User: A phenylalanine in a helix, right beside a glutamate, marks the site on this target, a DUF86 domain-containing protein from a Planctomycetota bacterium. The binder is an 84-residue minibinder.

Target: MNRALLAQKLAQIATCLEEMEPLLGTRLAEFRSTPGHFRLAERDVQLTVDSAVDVNNHLILEAGRQPPETYFDTFLALAQLGALSQALARKLARTTGLRNRIVHEYETVDLGVLHGALREFVRGYRQYIRAVRRRVGI

Starting binder: QRRYLESVVRDIEALDFAFAIGFARSFLEDAEEDPSLTPAKLEILERVLEFVEREKAEGLFEEPDDERAYEALKEAVERLRRRL

Backbone model:
């Protein structure tokens, strides 16, 4: 198990969540009219999901299993391994759809959807960090 | 306009009920400022409410605040509906 790599990825996620925390208190009109706000949220959502999938794949491989082909299924695999509850895993798996919309060049995520998702996104990934740290002992 | 509505609904239906309620709150806050947009916004919010009700019926509400948030959303949608 590469504990240093896992700690680094979890710290990156924690930093992204800290950067998004001030955005939770903004109204949608301000968020929508402030590129610094919604660009930060877009970047930090993408980095959070991508870093979490890296952690998921590492834990799946350490358990002697083949990583699934999709980001979505990596969260469900962690629930099968007992690293996440089923409810948390399903909630976080659905954030991969949000991440995919952010990176798609021909469509953009609706800023109202992005803004409205931030509170539960931050809450869910804080729970993710705690669950993984507990599992790994870091 | 129709493509925007469909895209938003697709994004919302891909999320769980808690994310959908968060969207609806943000969306309602802005919608209260421009009454001329009420019919289009109501259509979106009714889709969100239907999705949340399905997730509730499936037993996915886990916290006491989930029920309060759902009831607040329901009341807010009804207020908007009456403005038509």
């Amino acid at each position: 198990m590469n504990r240093a790599l896992l700690a680094q990825k979890l710290a990156q996620i924690a930093t992204c969540l800290e950067e998004m925390e001030p955005l939770l208190g903004t109204r949608l009109a301000e968020f929508r009219s402030t590129p610094g706000h919604f660009r930060l949220a877009e970047r930090d959502v993408q980095l959070t999901v991508d870093s979490a999938v890296d952690v998921n794949n590492h834990l799946i491989l350490e358990a002697g299993r083949q990583p699934p082909e999709t980001y979505f299924d990596t969260f469900l695999a962690l629930a099968q391994l007992g690293a996440l509850s089923q409810a948390l895993a399903r909630k976080l798996a659905r954030t991969t759809g949000l991440r995919n919309r952010i990176v798609h060049e021909y469509e953009t995520v609706d800023l109202g959807v992005l803004h409205g998702a931030l509170r539960e996104f931050v809450r869910g990934y804080r729970q993710y960090i705690r669950a993984v740290r507990r599992r790994v002992g870091i | 306009q129709r493509r925007y509505l469909e895209s938003v609904v697709r994004d919302i239906e891909a999320l769980d009920f808690a994310f959908a309620i968060g969207f609806a709150r943000s969306f309602l806050e802005d919608a209260e400022e421009d009454p001329s947009l009420t019919p289009a916004k109501l259509e979106i919010l009714e889709r969100v409410l239907e999705f949340v009700e399905r997730e509730k019926a499936e037993g996915l509400f886990e916290e006491p605040d989930d029920e309060r948030a759902y009831e607040a959303l329901k009341e807010a949608v009804e207020r908007l509906r009456r403005r038509l």

How do they meet?

Reply: That phenylalanine is target F121. The binder's second helix lies against it and reaches to target R27, while its first helix faces target R101 and D110. All structures and binding effects here are model predictions, and experiments might show otherwise. Each trial edits the incumbent, the best binder so far.

User: What happens with S26L and D30T?

Reply: Both sit in the second helix and touch target L28, and S26 also packs and hydrogen-bonds with target H115. The pair underperforms in silico, and no reliable binding pose emerges. Leucine cannot supply serine's hydrogen bond and threonine suits helices poorly, but either edit could be responsible.

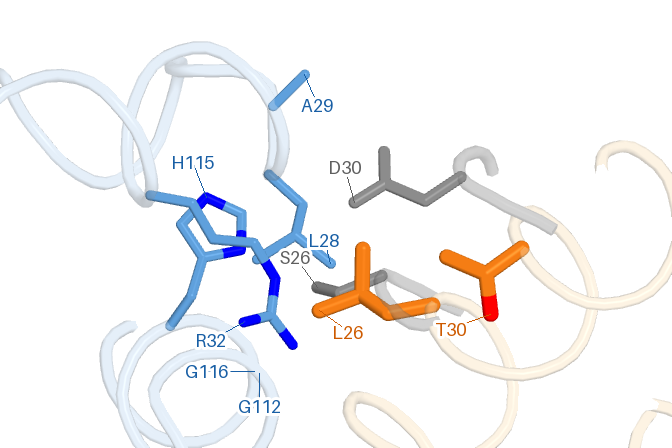
S26L and D30T near target L28, R32 and H115, with old side chains gray, new ones orange and target residues blue. The close-ups each come from a single predicted structure, whose polar contacts are dashed; the text counts only contacts that most of the models share.

User: And E78A?

Reply: E78, in the fourth helix, has no lasting contact with the target. The prediction comes out about level, so the incumbent stays. Alanine makes no steady contact either, although elsewhere binder S26 slips off target L28. This glutamate seems to contribute little.

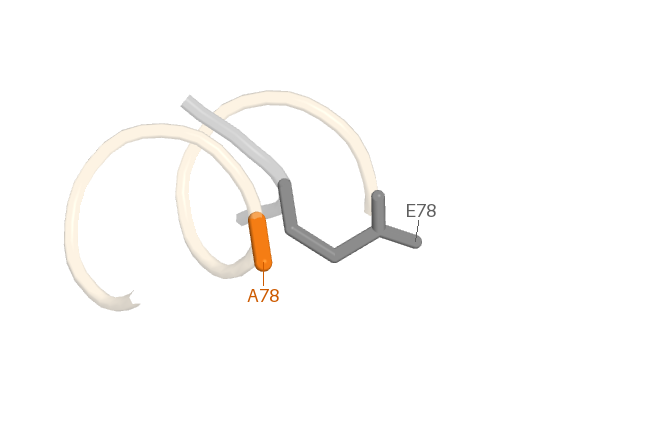
E78A, with no target residue near enough to draw.

User: What about F19A?

Reply: In the second helix, F19 nestles among target K91, T95, A117, E120 and F121. Alanine comes out behind in the prediction, with no dependable pose. A methyl group probably leaves empty the space that the ring fills.

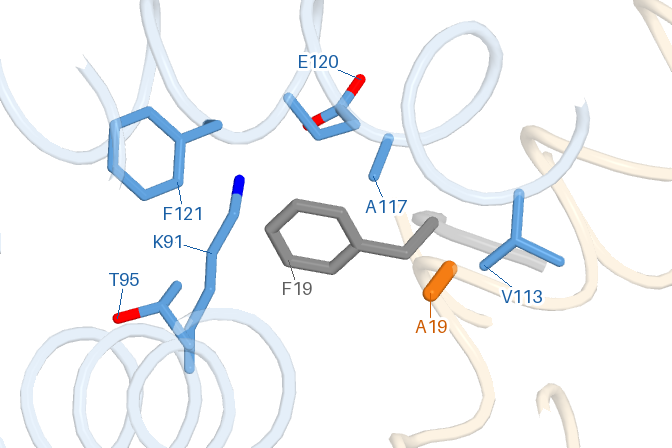
F19A among target K91, T95, A117, E120 and F121.

User: Suppose it is F19L, with F27I.

Reply: F19 occupies that same pocket, while F27, further along the helix, only grazes target L28. This variant underperforms in silico and cannot be placed with confidence. Together with F19A, it suggests that the pocket prefers a large, flat ring, though F27I may share the blame.

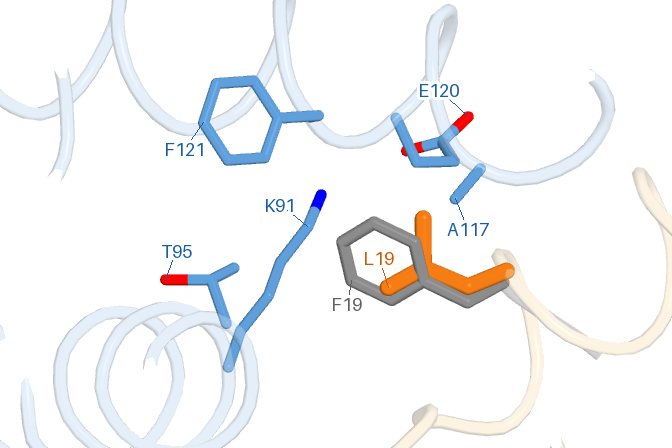
F19L beside target K91, T95, A117, E120 and F121.

User: How do E29D and D30M fare?

Reply: Late in the second helix, E29 lies against target R27 and forms a salt bridge with it, and D30 touches target L28. The prediction puts the pair behind, leaving the pose uncertain. Aspartate may be too short for the bridge, or methionine may fit badly; the effects cannot be separated.

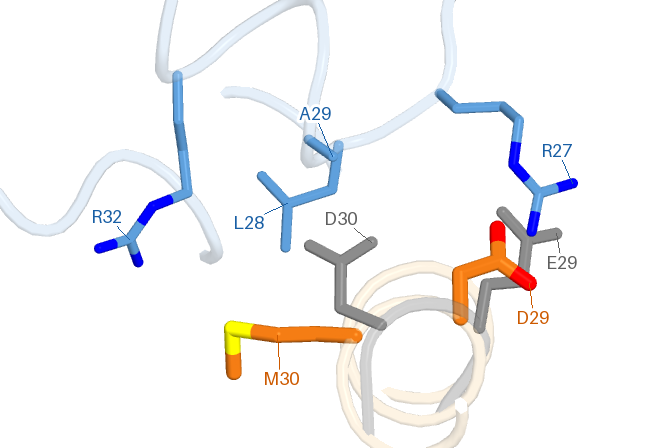
E29D and D30M near target R27, L28 and R32.

User: What does D11Q do?

Reply: D11, in the first helix, rests against target R101 in a salt bridge. Glutamine outperforms it in silico by a wide margin, and this design becomes the incumbent. Q11 still touches R101, adds packing against target V113 and hydrogen-bonds to the backbone of target D110. Its longer, neutral side chain can donate a hydrogen bond where aspartate cannot, and it probably also avoids repulsion from D110.

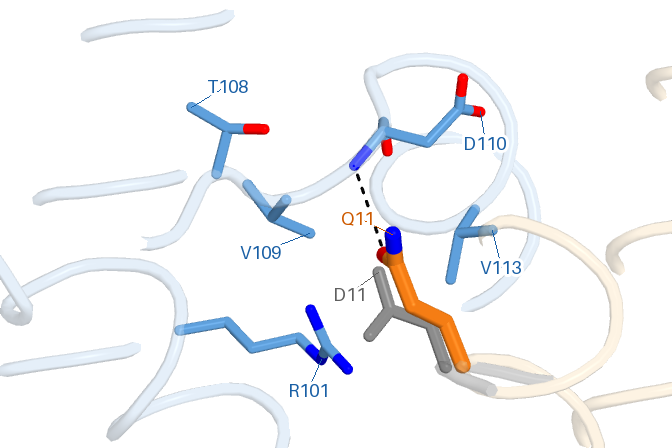
D11Q with target R101, T108, V109, D110 and V113.

User: How about F23Y with S26A?

Reply: In the second helix, F23 covers target G112 and V113, while S26 touches target L28 and hydrogen-bonds to H115. The variant comes out behind in the prediction. Y23 keeps the ring's contacts, but A26 merely brushes target L28, H115 and G116, and binder R25 ends up near the similarly charged target R119. Losing the serine hydroxyl is a plausible cost, though tyrosine's added hydroxyl could matter too.

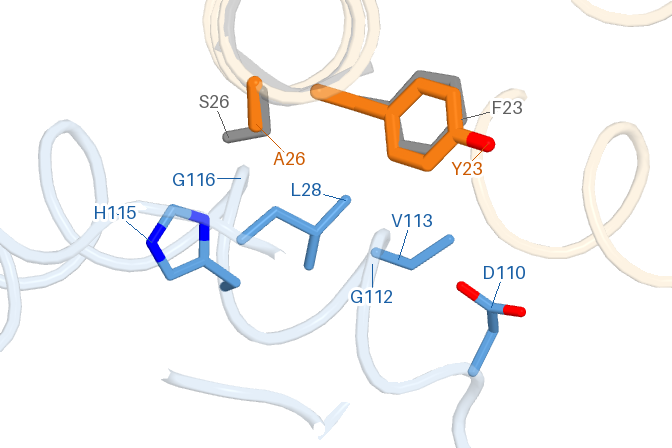
F23Y and S26A near target L28, G112, V113 and H115.

User: And I12P?

Reply: I12 packs against target V113 from the first helix. Proline underperforms heavily in silico, and no trustworthy pose is found. Lacking a backbone amide hydrogen, it likely distorts the helix that presents Q11.

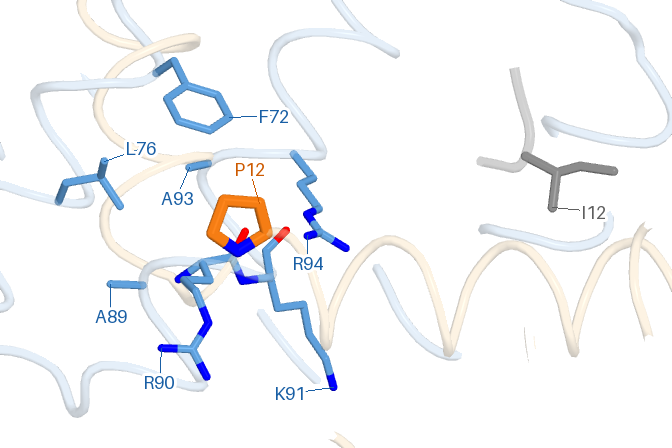
I12P, with the variant laid onto the earlier design's pose, near target R90, K91 and R94.

User: What comes of D66Y?

Reply: D66, in the fourth helix, makes no consistent target contact. Tyrosine comes out behind in the prediction. It hydrogen-bonds to target K91 and E120 and packs against the latter, and binder D16 now touches K91. However, binder E62 loses its salt bridge to target R90, and binder R25 approaches target R119. The new contacts apparently fail to repay these electrostatic costs.

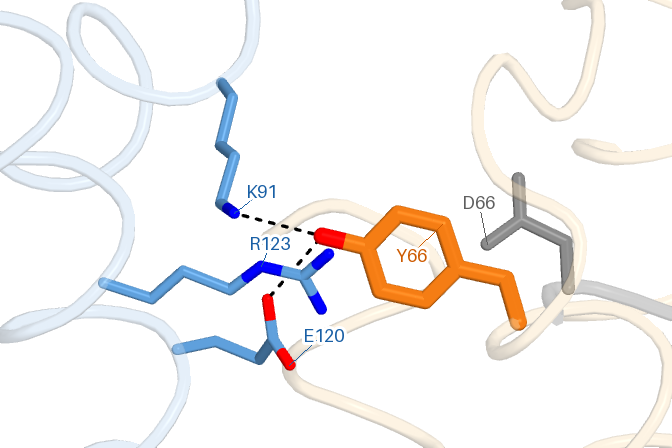
D66Y with target K91, E120 and R123.

User: What about L60R?

Reply: L60 sits in a loop, in light contact with target R90. In silico, arginine underperforms. It finds no stable partner, and binder E55 loses its salt bridge to target R94. Extra positive charge is probably unwelcome beside these arginines.

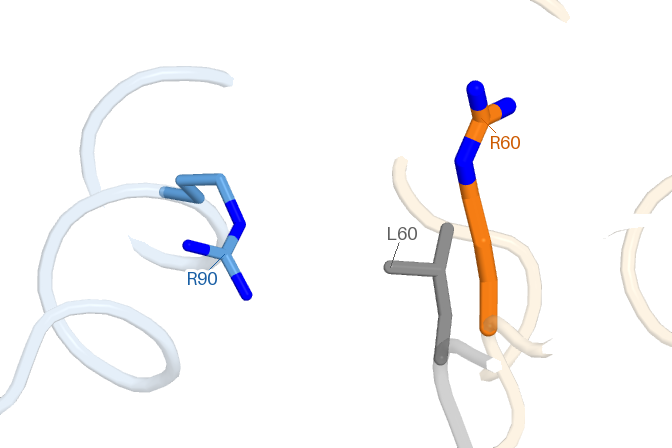
L60R near target R90.

User: And A14V?

Reply: A14, at the end of the first helix, just reaches target R94. Valine comes out far behind in the prediction. It brushes R94 too, and binder R10 moves away from the like charge of target R101, so the contacts do not explain the drop. A branched side chain may strain the binder where its helix turns into a loop.

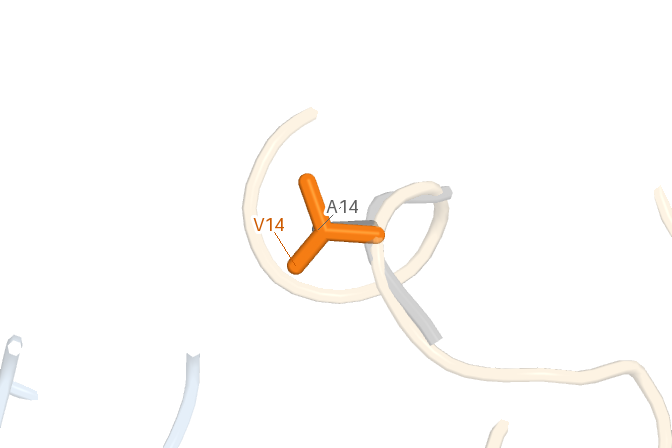
A14V, with no target residue close enough to be shown.

User: What happens with I12F?

Reply: The first-helix isoleucine leans on target V113. Phenylalanine underperforms it in silico. The ring has no steady target contact, and its neighbours rearrange: binder F23 leaves target G112 as F27 moves onto it, Q11 gains target V109, and S26 bonds to the backbone of target G116. The ring may be too bulky to sit here without shifting the helices.

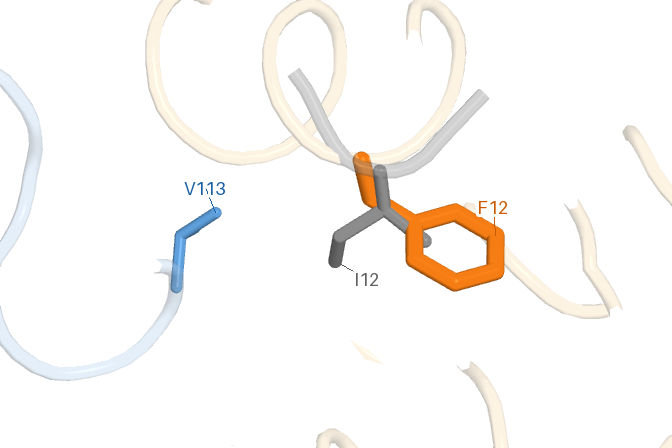
I12F beside target V113.

User: How does A14G with F27W do?

Reply: A14 grazes target R94, and F27 has no persistent target contact in the incumbent. The pair comes out ahead in the prediction, and both edits are carried forward. G14 still grazes R94, W27 lightly touches target R32, and binder E29 stops packing against target R27. These contacts explain little. Glycine may ease the turn, which would fit the valine result, but neither edit can claim the gain alone.

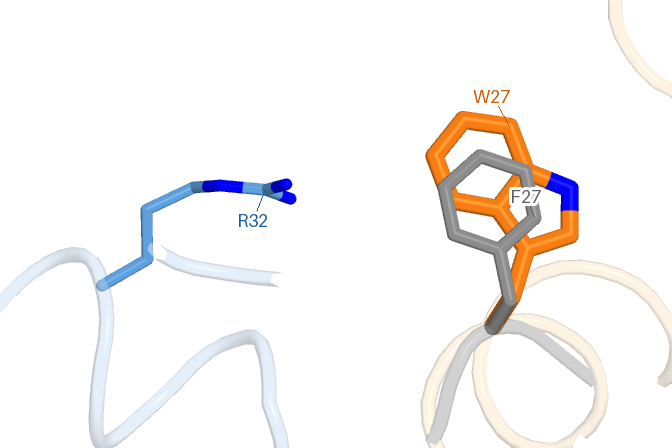
F27W near target R32.

User: What about Q11M and E62K?

Reply: Q11 now packs against target R101, V109 and V113 and hydrogen-bonds to the backbone of T108 and D110. E62, in a loop, forms a salt bridge with target R90. This variant underperforms badly in silico. M11 retains R101 and V113 but loses the hydrogen bonds, and K62 only skims target A87. Binder L15 trades its backbone hydrogen bond to target R94 for packing, F19 loses target T95, and E29 gains contact with target R27 and L28. Both edits remove polar interactions, so either could account for the fall.

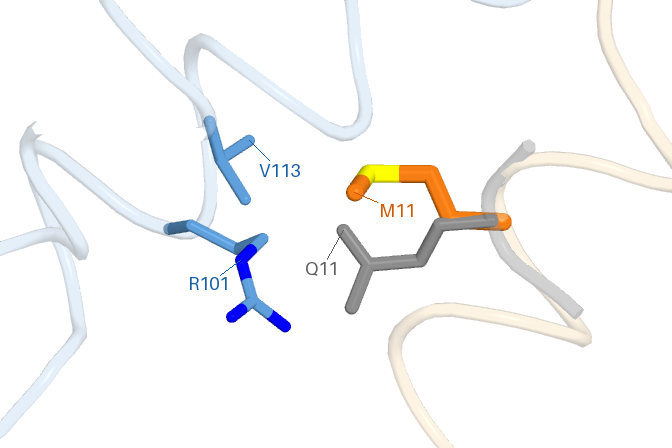
Q11M with target R101 and V113, the old binder laid onto the new pose.

User: And Q11R with E62V?

Reply: Again, Q11 holds the target's T108 to D110 loop, and E62 pairs with target R90. The prediction leaves this variant far behind, without a credible pose. Arginine would bring positive charge next to target R101, and valine cannot form a salt bridge. With both positions changed, their shares remain unknown.

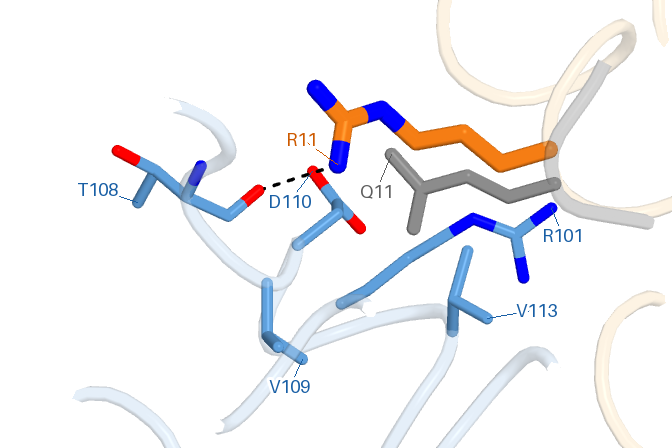
Q11R near target R101, T108, D110 and V113.

User: What does I12V do?

Reply: I12 still rests on target V113. Valine outperforms it in silico and joins the incumbent. V12 has only faint contact with V113, while binder L15 gains packing against target R94. A slightly smaller side chain may let this region settle, consistent with phenylalanine being too large and proline disturbing the backbone.

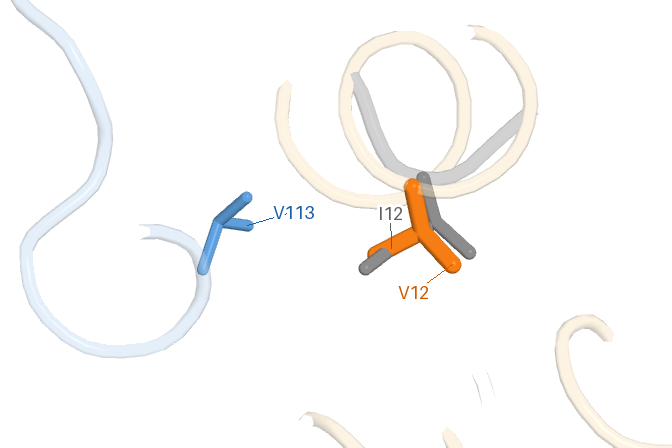
I12V next to target V113.

User: How do W27E and E29Q fare?

Reply: In the second helix, W27 brushes target L28 and R32, and E29 brushes target R27 and L28. Together the edits come out ahead in the prediction and are kept. Q29 packs against target R27 and hydrogen-bonds to the backbone of L28. Binder S26 gains a bond to the backbone of target G116, while D30 leaves L28. E27 lies near target D110, a potentially repulsive pairing. The new hydrogen bonds may outweigh that, but neither edit is tested alone.

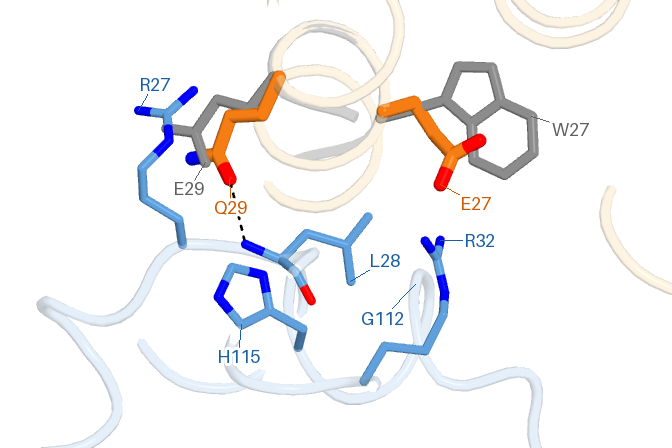
W27E and E29Q near target R27, L28, R32, G112 and H115.

User: Which design is best overall?

Reply: The one carrying D11Q, I12V, A14G, F27E and E29Q. It far outperforms the start in silico, and its interface is predicted with confidence.

Final binder: QRRYLESVVRQVEGLDFAFAIGFARSELQDAEEDPSLTPAKLEILERVLEFVEREKAEGLFEEPDDERAYEALKEAVERLRRRL

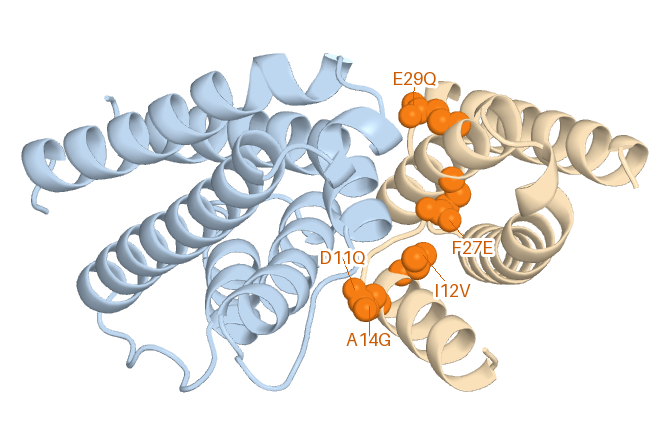
The whole final complex, with the target pale blue, the binder pale orange and side chains that differ from the start as orange spheres.

User: So what does this target want from a binder?

Reply: The predictions favor an aromatic ring at binder position 19, in the pocket beside target F121, with F23 covering target G112 and V113. The clearest single gain comes from glutamine at 11, whose amide reaches the backbone of target T108 and D110. Nearby, they favor a modest aliphatic residue at 12 and a very small one at 14.

The preferred design also has serine at 26, bonding to target H115 and G116, and glutamine at 29, bonding to the backbone of target L28, although these positions are only tested in paired edits. Around the rim, acidic residues meet the target's arginines: binder D30 with R32, E32 and E33 with R27, E55 with R94, E62 with R90 and E63 with R123.

The predictions argue against shrinking F19, proline or a bulky ring at 12, valine at 14, positive charge near target R90, and new contacts that come at the expense of the rim's salt bridges.